User: The target is Escherichia coli regulator of nucleoside diphosphate kinase: MSRPTIIINDLDAERIDILLEQPAYAGLPIADALNAELDRAQMCSPEEMPHDVVTMNSRVKFRNLSDGEVRVRTLVYPAKMTDSNTQLSVMAPVGAALLGLRVGDSIHWELPGGVATHLEVLELEYQPEAAGDYLL

The starting binder is a nanobody: EVQLVESGGGVVQPGGSLRLSCAASGFTFSSSTMYWYRQAAGIERELIARISSGRPPNYVDSVKGRFTISRDNSENTMYLQMNSLRAEDTGLYYCAKTDYSGGRRSRRIWGQGTLVTVSS

Predicted starting complex, target first:
Amino acid sequence: MSRPTIIINDLDAERIDILLEQPAYAGLPIADALNAELDRAQMCSPEEMPHDVVTMNSRVKFRNLSDGEVRVRTLVYPAKMTDSNTQLSVMAPVGAALLGLRVGDSIHWELPGGVATHLEVLELEYQPEAAGDYLL
Amino acid sequence: EVQLVESGGGVVQPGGSLRLSCAASGFTFSSSTMYWYRQAAGIERELIARISSGRPPNYVDSVKGRFTISRDNSENTMYLQMNSLRAEDTGLYYCAKTDYSGGRRSRRIWGQGTLVTVSS
Repeated sequence: MSRPTIIINDLDAERIDILLEQPAYAGLPIADALNAELDRAQMCSPEEMPHDVVTMNSRVKFRNLSDGEVRVRTLVYPAKMTDSNTQLSVMAPVGAALLGLRVGDSIHWELPGGVATHLEVLELEYQPEAAGDYLL
Repeated sequence: EVQLVESGGGVVQPGGSLRLSCAASGFTFSSSTMYWYRQAAGIERELIARISSGRPPNYVDSVKGRFTISRDNSENTMYLQMNSLRAEDTGLYYCAKTDYSGGRRSRRIWGQGTLVTVSS
């Protein structure tokens, strides 16, 4: 895997830790993959977040390199999903792959079980930390 | 050893006020970001307020304008002034900080909680 070390703020990291402890996610390949990435992630406070990094509640413009399609989605926790046309769960393969990438990054990310994700981050239309929204 | 001890909880009528305290020890309080959370029965803990060094505090919409977080660095104590209390503010209130020690993922260190009950 050529995934770079991700940058995550301490609040997002805590919330994902709690999420991944739920029994519904125990043993799922995506949960194991997220745990591994968070174990090696660079941590910082919300105020210290670089403004070009995909964070929870960011509105991300990205290209799926498998089909060439450009999509814009808000990265959310599963319990906050209300509209799959505008939102993307951090527990979905594409959502997990986007977390912590910078604008301009491309990633090829394979999960156990053969699910692969190939993405390019084009733009952040909204990042909570850049807007001063440190509690989202 | 890091310790956070909440106090000041109690029973109040709707519209009343309480002031919570969080006494801190075992770390450099003045440079630390501190948090207040609350937890109603059967619900996940909810972050409600945040205070860092040198920046204005942040609040969730449900408490903005009614709650005020503050800190006294000479006393190593954080406060939550709660005004215009409502029944939905009932719950255990926790103070918290992030623990960066050990070189692993960050985690919150929590106090024991102080109970706030708003009932008529």

Where do they meet?

Advisor: The site spans the target's helical residues around D10, L11, E14, D17, N35, D39 and E47, a strand at M43, and the loop from G132 to L135. It is acidic, with nonpolar side chains among the charges. Numbering runs sequentially along each chain, without an antibody scheme. All structures here are computed models, and every binding outcome is a prediction drawn from them, not a measurement.

User: In the binder's CDR3, R107 has no steady contact, while R108 forms salt bridges with target D10 and E14. Does R107→S/R108→M help or hurt?

Advisor: It is predicted to hurt, so the start remains the working design. The mutant has no reliable pose, but removing two positive charges near an acidic site is a plausible cost.

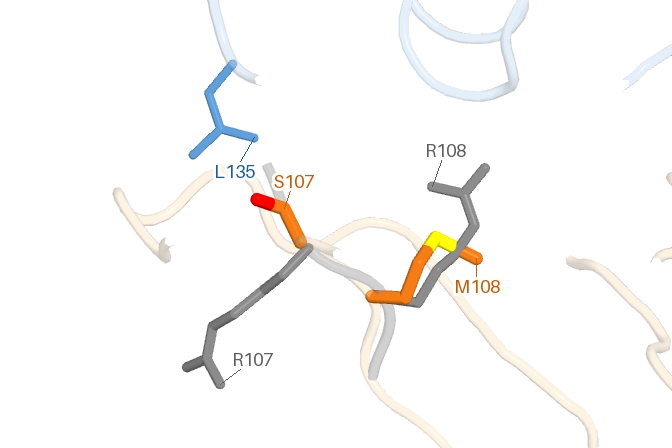
R107→S/R108→M with target L135, the old binder overlaid on the new pose, with old side chains gray, new ones orange and target residues blue. Dashes in these pictures mark polar contacts in a single prediction; the text follows the consensus of the predictions, so the two can differ.

User: Binder Y35 in CDR1 hydrogen-bonds to target D10, and R50 in CDR2 pairs with E47 while resting against P46 and L135. Rate Y35→K/R50→I: helps, hurts, or neutral?

Advisor: Hurts, by prediction. The new contacts are uncertain. Isoleucine cannot keep the salt bridge, and lysine may be a poor substitute for the rigid tyrosine, so either could be responsible.

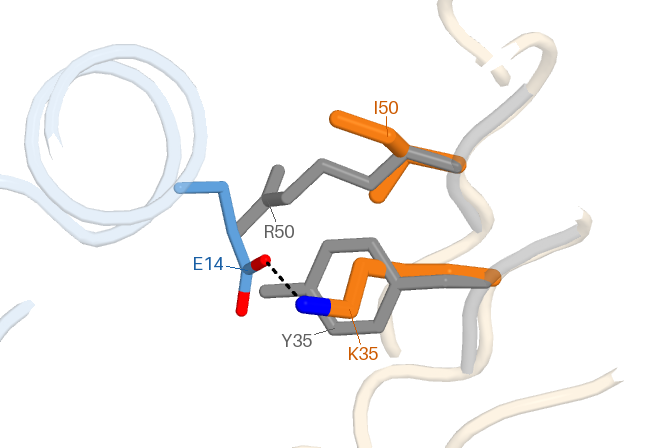
Y35→K/R50→I with target E14, the old binder overlaid on the new pose.

User: Binder Y59 in CDR2 only grazes target L135, as R104 in CDR3 does D39. Does Y59→M/R104→I strengthen binding?

Advisor: No, predicted binding gets weaker. No dependable placement emerges, and such marginal contacts do not explain the decline.

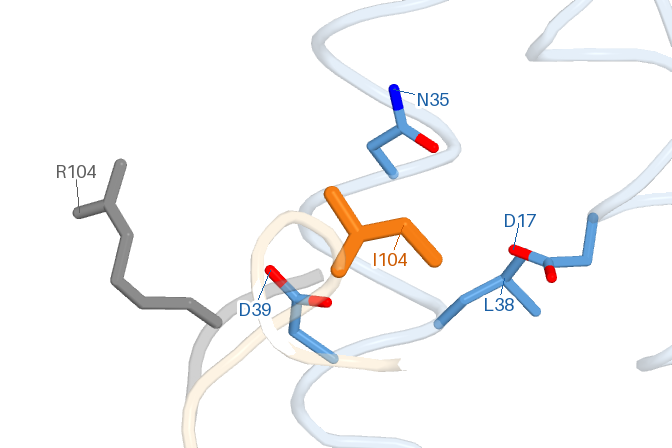
R104→I with target D17, N35, L38 and D39, the old binder overlaid on the new pose.

User: Binder T98 in CDR3 lies against target D10 and hydrogen-bonds to it. Does T98→I sacrifice binding strength?

Advisor: No, computed strength is roughly preserved, and the working design stays as it is. The pose is uncertain. Isoleucine lacks the hydroxyl for that bond, but its extra nonpolar surface may compensate.

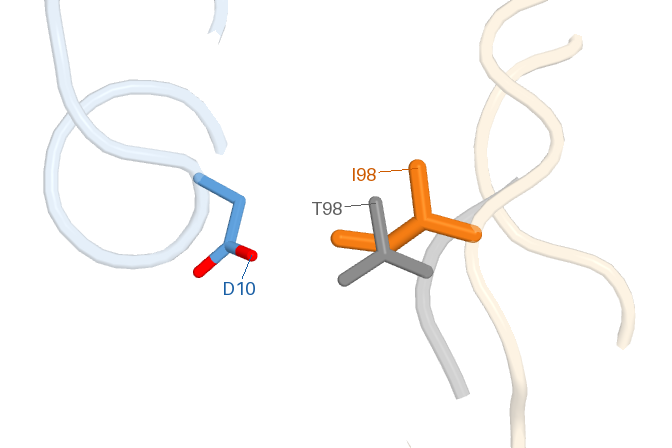
T98→I beside target D10.

User: Binder P56 in CDR2 makes no lasting contact, and R108 bridges target D10 and E14. What would you anticipate from P56→S/R108→M?

Advisor: A predicted decline. The mutant's contacts cannot be read with confidence. The lost salt bridges are the likelier cause, though removing proline could also loosen CDR2.

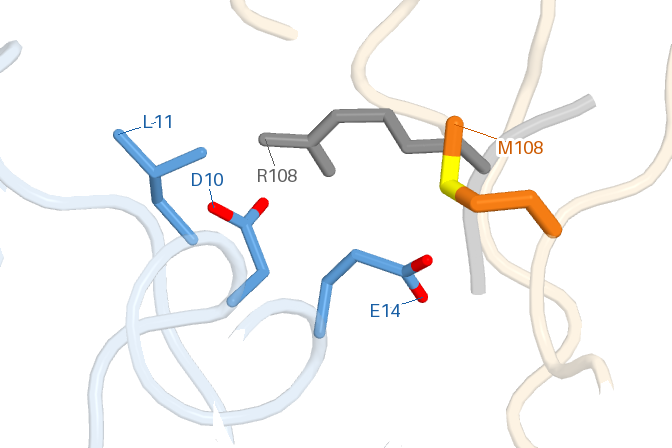
R108→M beside target D10, L11 and E14.

User: What consequence does R108→M have alone, replacing just that partner of target D10 and E14?

Advisor: Modelled binding becomes weaker. There is again no trustworthy pose, but this mutation is enough to do harm in the starting design, probably because methionine cannot pair with the two carboxylates.

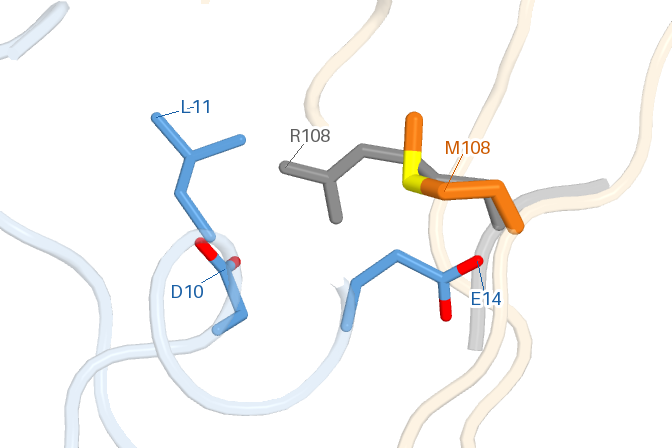
R108→M with target D10, L11 and E14.

User: In CDR3, binder Y100 leans on target D10 and hydrogen-bonds to it, while S106 skims D10, A13, D17 and M43. Does Y100→K/S106→L help or hurt?

Advisor: The prediction is that it hurts. Without a settled pose, the cause is open: lysine gives up the ring against D10, and leucine may be too bulky for the serine's place.

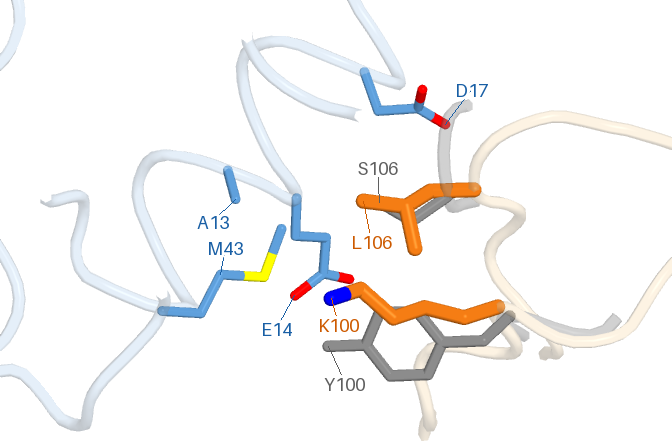
Y100→K/S106→L with target A13, E14, D17 and M43, the old binder overlaid on the new pose.

User: Binder R104 brushes target D39, and R108 pairs with D10 and E14. Rate R104→N/R108→K: helps, hurts, or neutral?

Advisor: Hurts, as computed, and the new geometry is unclear. Lysine keeps the charge but may span two carboxylates less well than arginine's broad guanidinium group. The charge lost at 104 could also matter.

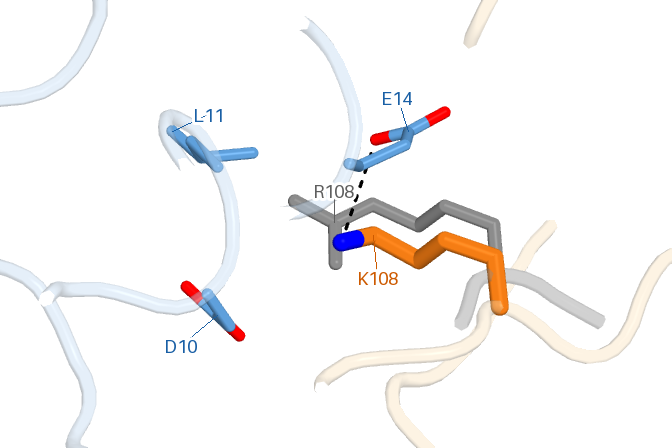
R108→K beside target D10, L11 and E14.

User: Binder S52 in CDR2 hardly reaches target E47, while R108 holds D10 and E14. Does S52→A/R108→M strengthen binding?

Advisor: No, binding is expected to weaken. The model offers no firm contacts, but R108→M is unfavorable alone in this background, so S52→A need not be to blame.

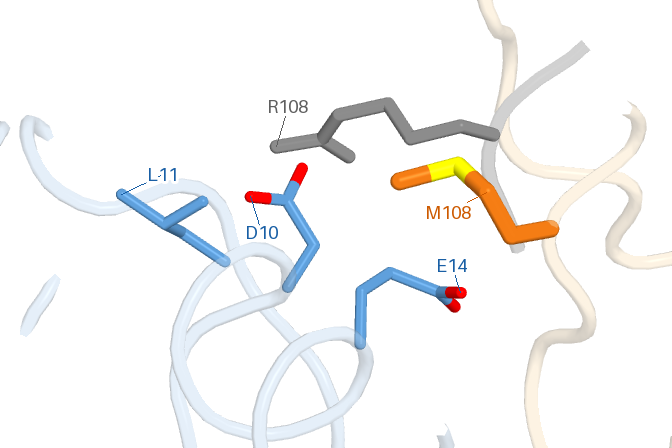
R108→M near target D10, L11 and E14.

User: Binder N58 in CDR2 sits against target Y134 and L135. Does N58→Q sacrifice binding strength?

Advisor: No, predicted strength improves slightly, and this mutant becomes the working design. Q58 keeps both contacts and adds hydrogen bonds to the backbone of target G132 and Y134. Binder R55 also now touches Y134 and hydrogen-bonds to it. Glutamine's extra methylene probably lets the amide reach the loop's backbone.

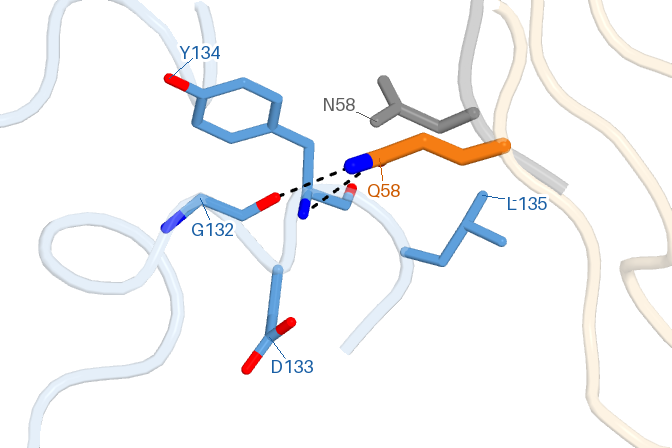
N58→Q beside target G132, D133, Y134 and L135.

User: In this working design, binder T98 simply rests on target D10, and R108 lies along E14, forming a salt bridge with it. What would you anticipate from T98→I/R108→M?

Advisor: A large predicted improvement, and both mutations join the working design. I98 contacts target D10 and L11, and M108 lies against E14. In the binder's framework, Y37 loses its hydrogen bond to E14 and L47 its contact with L11.

In the starting design, T98→I alone is neutral and R108→M is harmful. Together they may form a nonpolar patch that fits L11 and the carbon stems of the acidic side chains. Q58 is also present now, so the gain may depend on that background too.

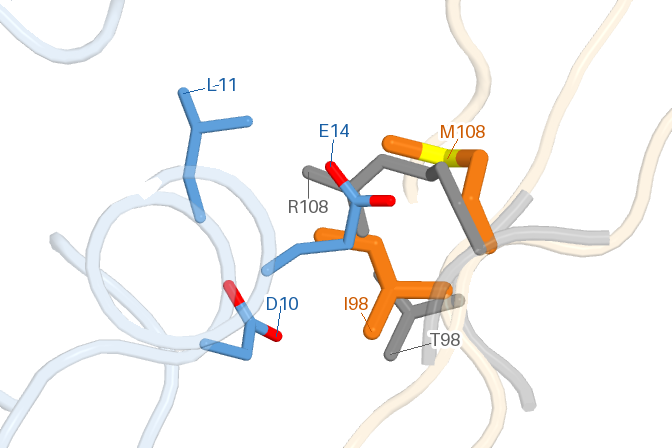
T98→I/R108→M beside target D10, L11 and E14.

User: Binder G54 in CDR2 has no regular partner, and I98 touches target D10 and L11. What consequence does G54→R/I98→T have?

Advisor: Computed binding becomes far weaker, with no convincing pose. Restoring threonine leaves M108 without I98, a combination unfavorable in earlier mutants. Replacing glycine might also strain CDR2, and the two effects are not separated.

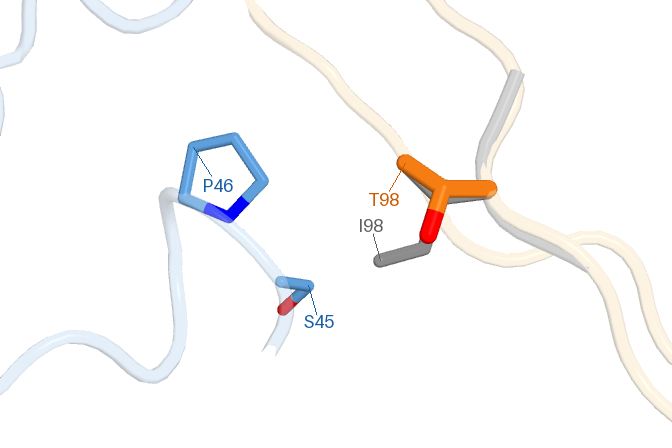
I98→T with target S45 and P46, the old binder overlaid on the new pose.

User: Binder S52 now hydrogen-bonds to target E47, while its neighbor S53 has no stable contact. Does S52→T/S53→P help or hurt?

Advisor: It hurts greatly in the prediction. T52 keeps the bond, and P53 still has no steady partner. Elsewhere, binder R50 loses its packing with target Y134, R55 its hydrogen bond to Y134, and I98 its contact with L11, though L47 regains L11. Proline or the branched threonine may reshape CDR2 and shift the binder.

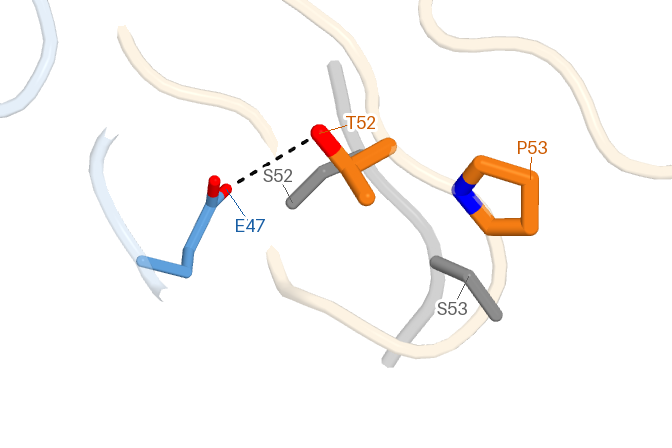
S52→T/S53→P beside target E47.

User: Binder Y100 hydrogen-bonds to target D10 and covers D10 and M43, while R104 now has no consistent contact. Rate Y100→S/R104→T: helps, hurts, or neutral?

Advisor: Hurts, as modelled. S100 only grazes D10, and T104 just reaches M43. Binder S52, R55 and R105 each lose hydrogen bonding, although E44, L47 and R107 gain contacts with target Q22, L11 and D17, respectively. Losing the aromatic ring is the likely cost, though it is not isolated.

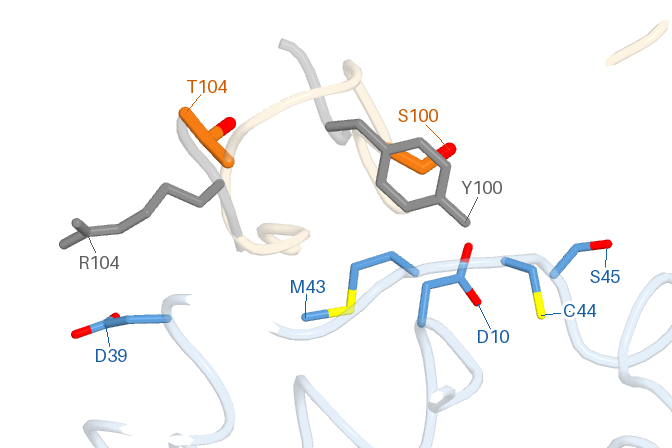
Y100→S/R104→T beside target D10, D39, M43, C44 and S45.

User: Binder R55 in CDR2 touches target E47 and hydrogen-bonds to Y134, while S106 in CDR3 skims D10, A13, E14, D17 and M43. Does R55→L/S106→P strengthen binding?

Advisor: Yes, it strengthens predicted binding, and both mutations enter the working design. L55 lies against E47 and Y134, and P106 settles onto D10, A13 and M43. Binder S52 loses its bond to E47, and R105 its packing against D39. Proline's compact ring may fill a shallow space while stiffening CDR3, but this mutant alone cannot assign the credit.

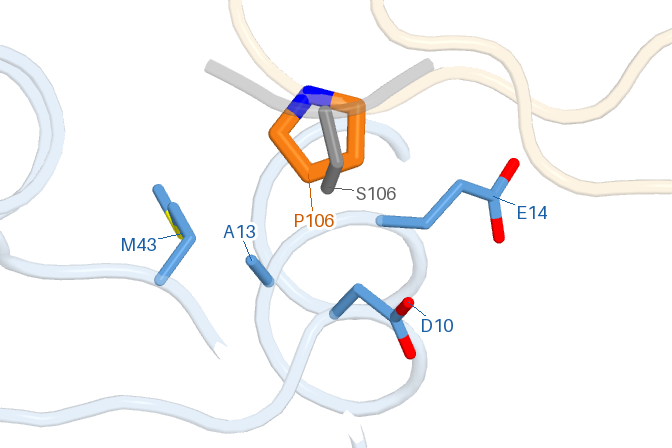
S106→P beside target D10, A13, E14 and M43.

User: Binder L55 contacts target E47 and Y134. Does L55→R sacrifice binding strength?

Advisor: No, predicted strength is about the same, and the working design keeps L55. R55 touches only E47, while binder R50 gains contact with target P46, S52 bonds to E47 again, and R104 meets D39. Since undoing the leucine costs little, S106→P probably accounts for the preceding gain.

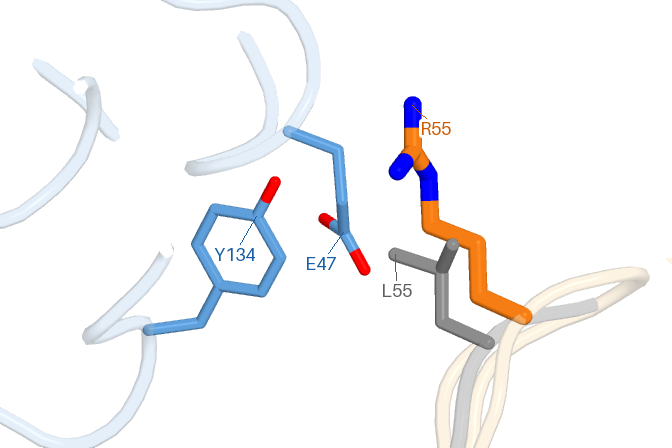
L55→R beside target E47 and Y134.

User: Which design comes out best overall?

Advisor: The one carrying R55→L/N58→Q/T98→I/S106→P/R108→M: EVQLVESGGGVVQPGGSLRLSCAASGFTFSSSTMYWYRQAAGIERELIARISSGLPPQYVDSVKGRFTISRDNSENTMYLQMNSLRAEDTGLYYCAKIDYSGGRRPRMIWGQGTLVTVSS

It is predicted to bind far better than the start, with moderate confidence in the modelled interface.

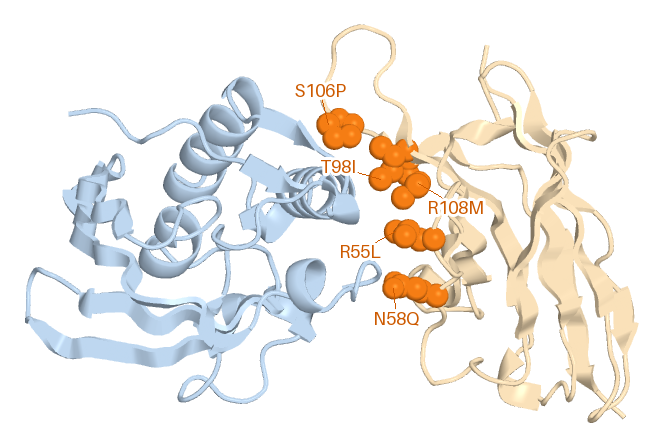
The whole final complex, with the target pale blue, the binder pale orange and side chains that differ from the start as orange spheres.

User: What does this target want from a binder?

Advisor: The predictions favor nonpolar packing on the target's D10 to E14 stretch, despite its acidity. Binder I98 covers D10 and L11, M108 lies on E14, and P106 fits against D10, A13 and M43. I98 and M108 are favored as a pair, seen only alongside Q58.

Polar anchors surround that patch. Binder Y100 offers a ring and a hydroxyl to target D10, and R50 pairs with E47. R105, never mutated, forms salt bridges with D17 and D39 and hydrogen-bonds to N35. At the target's G132 to L135 loop, the models favor an amide long enough to reach the backbone, binder Q58, with L47, R50 and L55 packing nearby. Position 55 accepts leucine or arginine.

The predictions disfavor methionine at 108 with threonine at 98. They also argue for caution in replacing Y35, R50, Y59, Y100 or R104, or in altering CDR2 at 52 to 54, although that evidence comes only from paired mutations.